The starting design was a 65-residue minibinder of three helices, which lay mainly with its second and third helices against the strands and adjoining loops of a spore coat protein from Bacillaceae. All structures and outcomes described here were computed, and none was measured.

Target sequence: MTNFKVLEGKQVQINLKGPESKSGSLLSVKDDHLVLLSENGVIYYNLTHVKSITKNSTANSEQNHKKSYLKKGSFEDVLSAMHHKWVKINRGGPEHTEGVLVGLQDDHILLIKERELIHISMFHIKSVSVGE

Starting binder sequence: NENEELSDEEEEEILDEIERELKKIDPEFGKEARKEIAKYGKNRDKLLNIKKAVKANVKRVLAKQ

Backbone model:
């Protein structure tokens, strides 16, 4: 039975190609999300939208990274802990969105960016990170 | 305090402040944003943190003008 949790601590690439593709250290795998430490910071991926995880067998990775991350049991709880912070939703292309997280319900979030109110369906959130 | 609820009057006061701040950018946006934010409940810490974040957003937008 395939279990992404066996890859914890390894250098991996999430989603081989495309806008949600990122490489980094796999810090944690939870029931509905994973935590990736990339060169640009910690990214929380919704497992529903993770297409593949590839172990990088040639990389030497420093497993003793001191970067803290949110240790939550659900992806919704990760988002809840980012309430009032500037967040980056999804990674690139037309689905990339960012703003201040001002609302959270079980089926969507609400961001404010400048003079825009941005409603994002929870189902379409593929990854989240805290930004500036 | 994560679960502390505001009274209706306290909630309205904070929402009035949020609306007033956002109206500095655009009066209709301030009204719309207040209405949408109010749907997320009366949690004191959440609304106060939203107010703080809204003020920072307004400051950033006005600095770009």
């Amino acid at each position: 039975m395939t279990n992404f949790k066996v890859l914890e601590g390894k250098q991996v690439q999430i989603n081989l190609k495309g806008p949600e593709s990122k490489s980094g250290s796999l810090l944690s795998v939870k029931d509905d999300h994973l935590v990736l430490l990339s060169e640009n910071g910690v990214i929380y991926y919704n497992l529903t939208h993770v297409k593949s995880i590839t172990k990088n067998s040639t990389a030497n990775s420093e497993q003793n990274h001191k970067k803290s991350y949110l240790k939550k049991g659900s992806f919704e709880d990760v988002l809840s802990a980012m309430h009032h912070k500037w967040v980056k939703i999804n990674r690139g292309g037309p689905e990339h969105t960012e703003g201040v997280l001002v609302g959270l319900q079980d089926d969507h979030i609400l961001l404010i960016k400048e003079r825009e109110l941005i409603h994002i369906s929870m189902f379409h959130i593929k990854s989240v990170s805290v930004g500036e | 305090n994560e679960n502390e609820e505001l009274s209706d009057e306290e909630e309205e006061e904070i929402l009035d402040e949020i609306e007033r701040e956002l109206k500095k950018i655009d009066p209709e946006f301030g009204k719309e944003a207040r209405k949408e934010i109010a749907k997320y409940g009366k949690n004191r810490d959440k609304l106060l943190n939203i107010k703080k974040a809204v003020k920072a957003n307004v400051k950033r937008v006005l600095a770009k003008q």

On binder helix 2, Phe29 rested against target Ile112, Arg115, Glu116 and Leu117, while binder Glu36 and Tyr40 formed hydrogen bonds to target His119 and His108, respectively. Helix 3 ran past target His83, His84 and Val102 toward Glu114.

The first variant, Ile25Asn + Tyr40Arg, came out far behind the starting baseline in the prediction. Binder Ile25, in helix 1, had touched target Arg115, and the Tyr40 ring had covered target Gly103, Leu104, Gln105, His108 and Leu110. The variant could not be placed reliably. Lost nonpolar packing was a plausible cause, but neither mutation could be blamed alone.

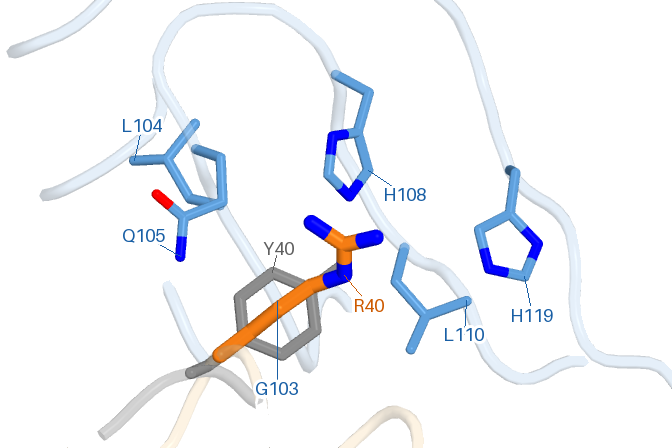
Tyr40Arg is overlaid on the earlier pose, with the old side chain gray, the new one orange, and target residues including Gln105, His108 and Leu110 blue. Each close-up shows one of several predicted models, with close polar atoms joined by dashes; a bond that most other predictions lack is treated as absent in the text.

With Lys46Trp, predicted affinity rose, and this variant became the baseline. Both side chains met target His83 from helix 3, but the broad, rigid indole probably offered the histidine a better surface than the flexible lysine had.

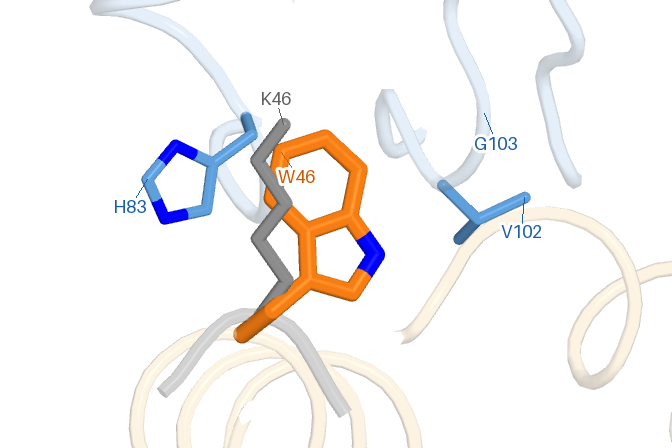
Lys46Trp is shown beside target His83, Val102 and Gly103.

Phe29Arg was predicted to weaken binding greatly. The phenyl ring had fitted between target Ile112, Leu117 and the intervening loop, and without it no dependable pose emerged. A positive charge was probably ill suited to this partly hydrophobic site next to target Arg115.

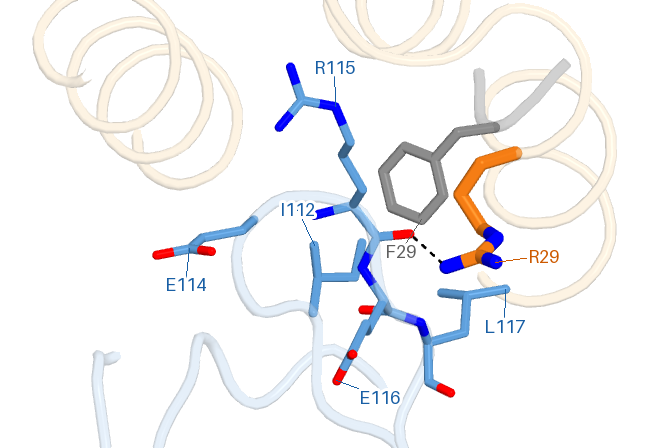
Phe29Arg is shown with target Ile112, Arg115 and Leu117.

Trp46Tyr left predicted affinity essentially unchanged, so tryptophan stayed. Tyrosine still lay against target His83 and added a hydrogen bond to the backbone of target Val102, amid small contact changes elsewhere. Either aromatic ring appeared to serve.

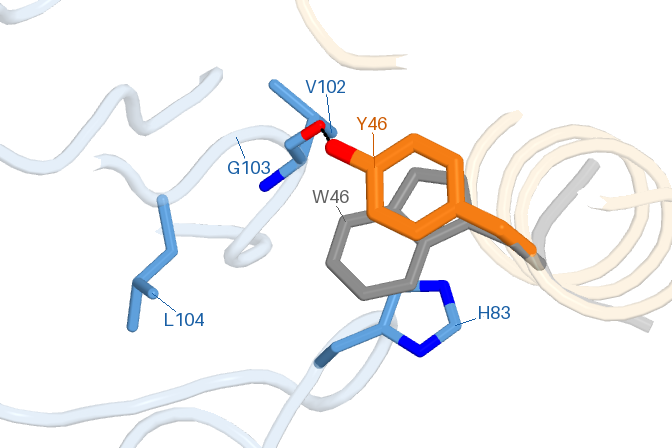
Trp46Tyr appears near target His83 and Val102.

Predicted affinity fell steeply with Phe29Tyr + Glu32Lys + Ala53Ile. The variant added a hydroxyl to the ring by target Ile112, reversed a helix 2 charge by target Leu117, and enlarged a helix 3 side chain facing target His84. It had no trustworthy pose, and any of these changes might have been responsible.

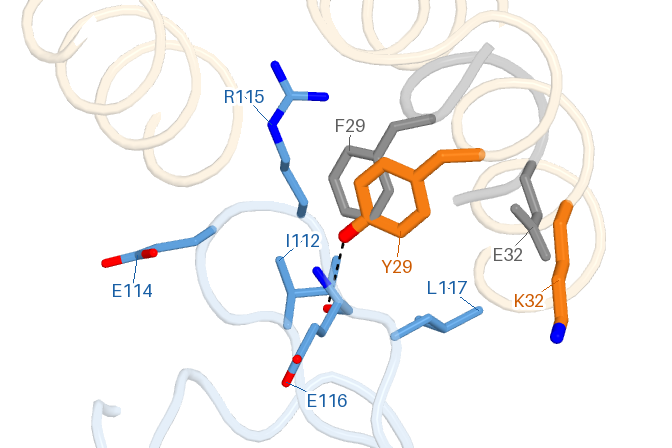
Phe29Tyr and Glu32Lys are drawn with target Ile112, Arg115 and Leu117.

Tyr40Ile + Asn49His also finished far behind in the prediction. Isoleucine still reached target Gly103 and Leu110 but lost the rest of the tyrosine's contacts, including the hydrogen bond to target His108. On helix 3, binder His49 stayed against target His84 and gained a hydrogen bond to target His83. The loss at position 40 seemed the likelier cause, although it was not isolated.

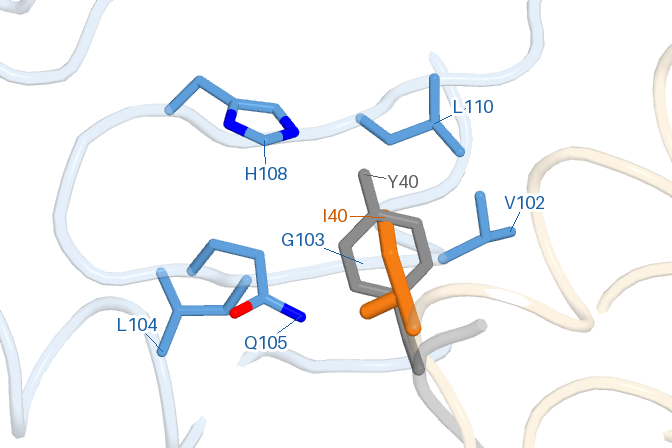
Tyr40Ile is shown with target Gly103, His108 and Leu110.

Ala53Gly + Asn57His came out ahead in the prediction and was carried forward. On binder helix 3, Asn57 had only grazed the target, whereas histidine settled against target Trp86, Val100 and Lys113 and hydrogen-bonded to the Glu114 backbone. Binder Gly53 gave up most of the contact with target His84, and binder Leu22 now reached target Ile112. The imidazole ring may have filled space that asparagine left open.

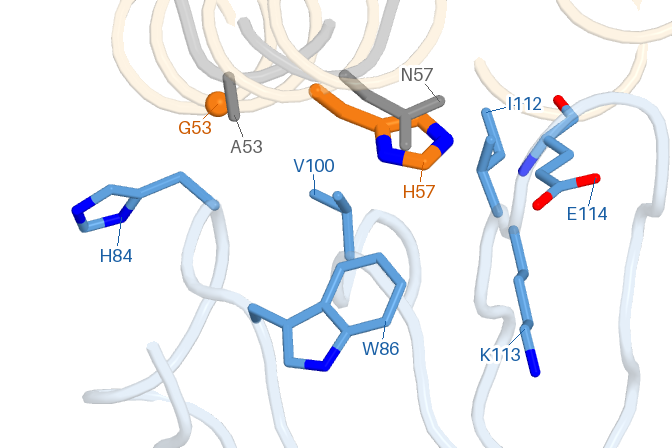
Ala53Gly and Asn57His appear with target His84, Trp86, Val100 and Glu114.

Trp46Glu lowered predicted affinity. Glutamate made no lasting contact with the target, and the hydrogen bond from binder Asn49 to target His83 also disappeared. This supported the inference that His83 favored an aromatic partner.

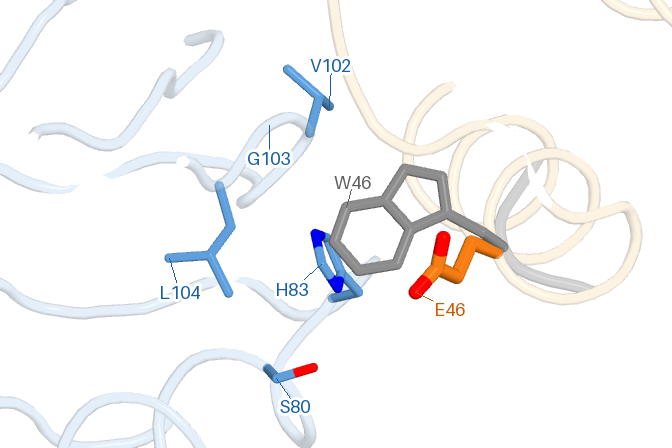
Trp46Glu is drawn near target Ser80, His83 and Leu104.

Ile37Val + Ile50Thr + Val54Ile was predicted to strengthen binding and became the new baseline. All three binder positions surrounded target Val102. Val37 drew back on helix 2, while on helix 3 the larger Ile54 made close contact with target Val102 and Ile112. Binder Thr50 kept its contact with Val102 and hydrogen-bonded to target His83, as binder Asn49 lost its own bond there. The gain may have reflected a better joint fit.

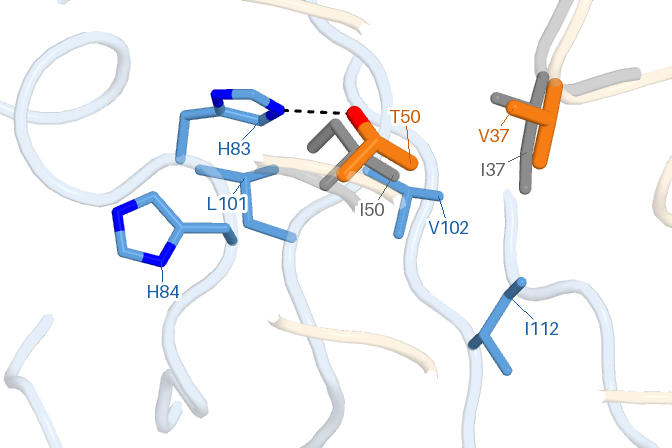
Ile50Thr and Ile37Val are shown around target His83, Val102 and Ile112.

Predicted affinity fell with Glu32Met. Both side chains leaned on target Leu117, so the contacts did not explain the loss. A more hydrophobic residue was no automatic advantage, even beside a leucine.

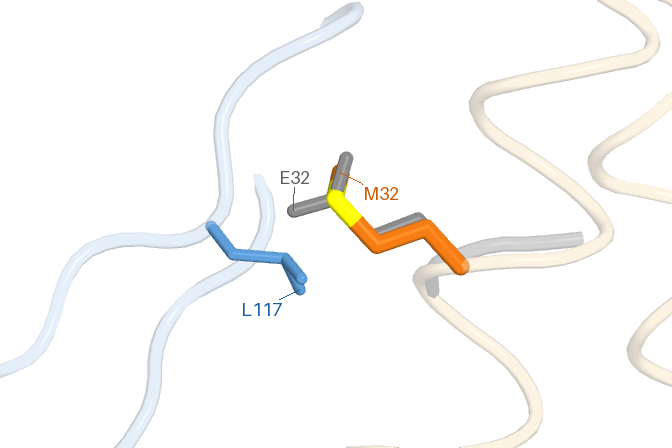
Glu32Met appears next to target Leu117.

Ile25Leu + Lys42Arg + Asn43Arg came out behind in the prediction. Leucine preserved the contact that binder Ile25 by then made with target Glu114, and neither arginine, in the loop between helices 2 and 3, engaged the target steadily. The contacts revealed no clear cause.

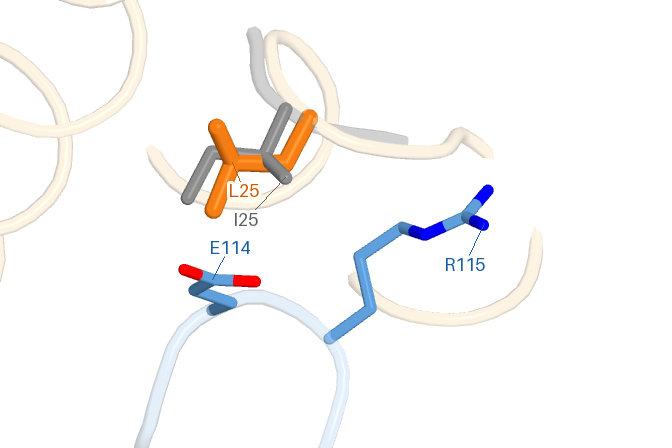
Ile25Leu is shown beside target Glu114 and Arg115.

Val61Ala ran about level with the baseline in the prediction and was not adopted. Shortening this side chain near the end of helix 3 removed its contact with target Glu114. That contact was either dispensable or offset by gains elsewhere, including a hydrogen bond from the binder Trp46 backbone to target His83.

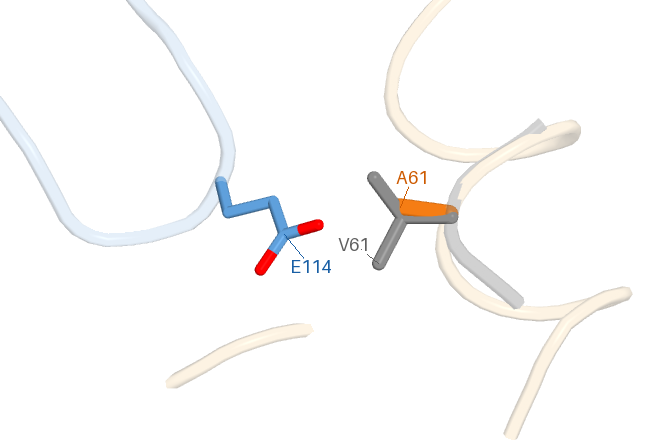
Val61Ala is drawn with target Glu114.

Lys42Ile was predicted to weaken binding. The loop lysine had only brushed target Leu104, and isoleucine made no persistent contact. So small a change explained little, although a branched, hydrophobic residue may have suited the loop poorly.

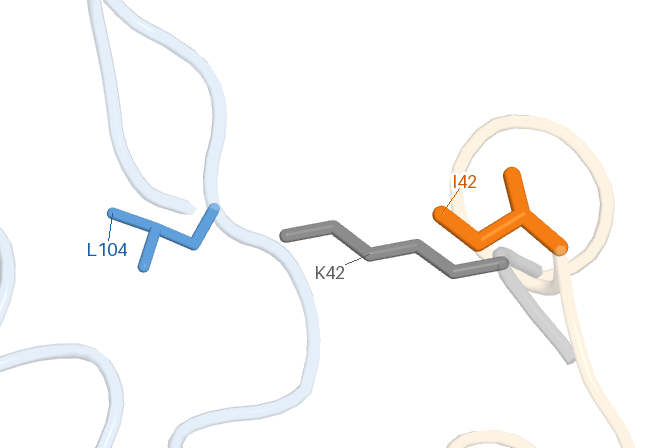
Lys42Ile appears near target Leu104.

With Lys39Ile + Lys42Leu + Arg60Lys, predicted affinity fell sharply. The original residues, in helix 2, the loop and helix 3, had merely skimmed target Gln105, Leu104 and Glu132, respectively. Those marginal contacts did not explain why the variant lacked a reliable pose.

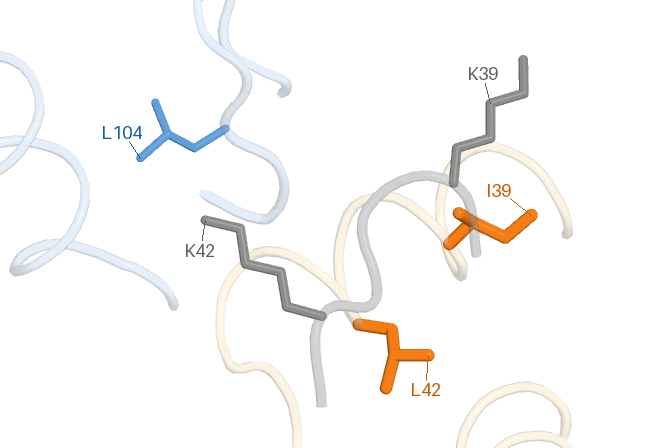
Lys39Ile and Lys42Leu are overlaid on the earlier pose near target Leu104.

Trp46Ser came out far behind in the prediction. In this baseline the indole spanned target His83, Gly103 and Leu104. Serine was presumably too small to cover that patch, and the variant could not be positioned with confidence.

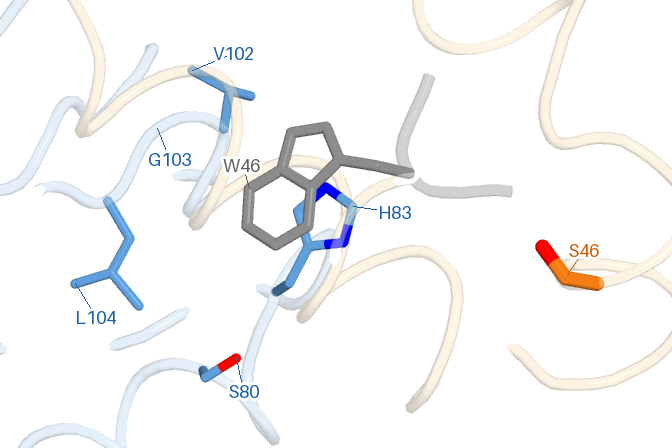
Trp46Ser is laid onto the earlier pose beside target His83, Gly103 and Leu104.

Asp26Lys + Phe29His + Val54's successor mutation, Ile54Phe, was predicted to weaken binding severely. Binder Asp26, in the loop after helix 1, had formed a salt bridge with target Arg115, which lysine would be expected to repel. Histidine made position 29 more polar, and phenylalanine may have crowded target Val102 and Ile112. No credible pose remained, and these effects could not be separated.

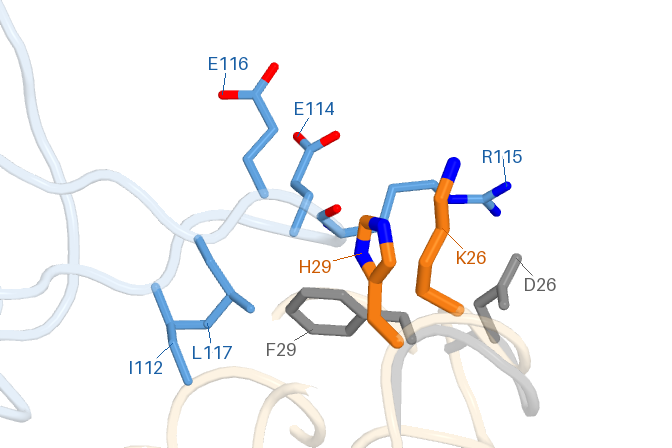
Phe29His and Asp26Lys are laid onto the earlier pose with target Ile112, Arg115 and Leu117.

The reversion His57Asn lowered predicted affinity. Asparagine touched only target Val100, giving up target Trp86, Lys113 and the hydrogen bond to the Glu114 backbone. Because binder Gly53 remained, this comparison indicated that the histidine contributed in its own right.

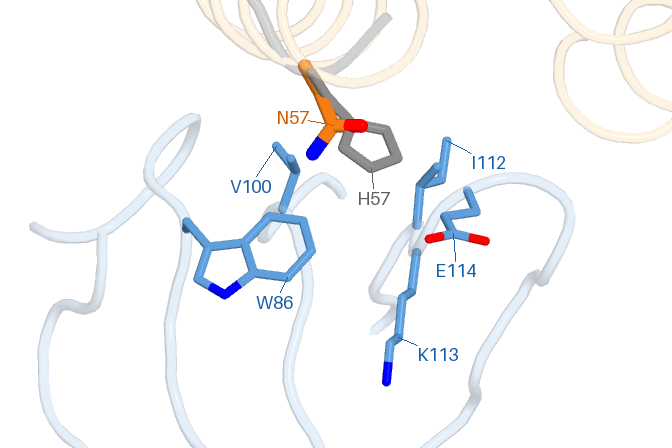
His57Asn is shown with target Trp86, Val100, Lys113 and Glu114.

The best design overall carried Ile37Val + Lys46Trp + Ile50Thr + Ala53Gly + Val54Ile + Asn57His. It came out far ahead of the starting design in the prediction, with a confidently modelled interface.

Final binder sequence: NENEELSDEEEEEILDEIERELKKIDPEFGKEARKEVAKYGKNRDWLLNTKKGIKAHVKRVLAKQ

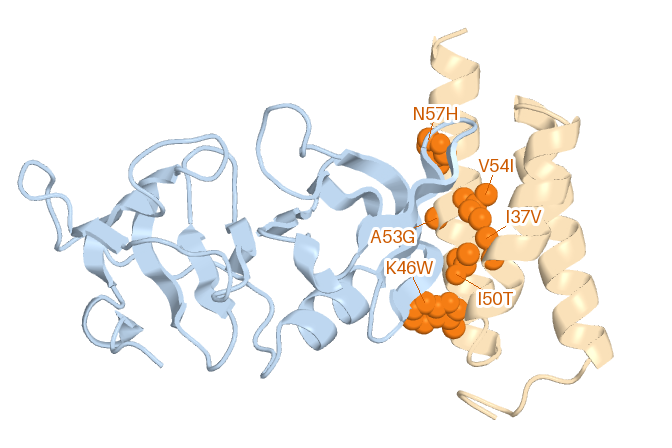
The final complex is shown with the target pale blue, the binder pale orange, and side chains that differ from the start as orange spheres.

Against this target, the predictions favored a binder that laid rings on several separate patches. The clearest cases were phenylalanine at position 29 beside target Ile112 and Leu117, tryptophan or tyrosine at 46 on target His83, and histidine at 57 by target Trp86 and the Glu114 backbone. Combined mutations gave less direct support to binder Tyr40 at target His108, to binder Asp26 opposite target Arg115, and to binder Val37, Thr50 and Ile54 around target Val102. Position 61 tolerated a smaller side chain. The predictions disfavored arginine at binder position 29, a small polar or acidic residue at 46, and hydrophobic replacements for binder Glu32 and Lys42.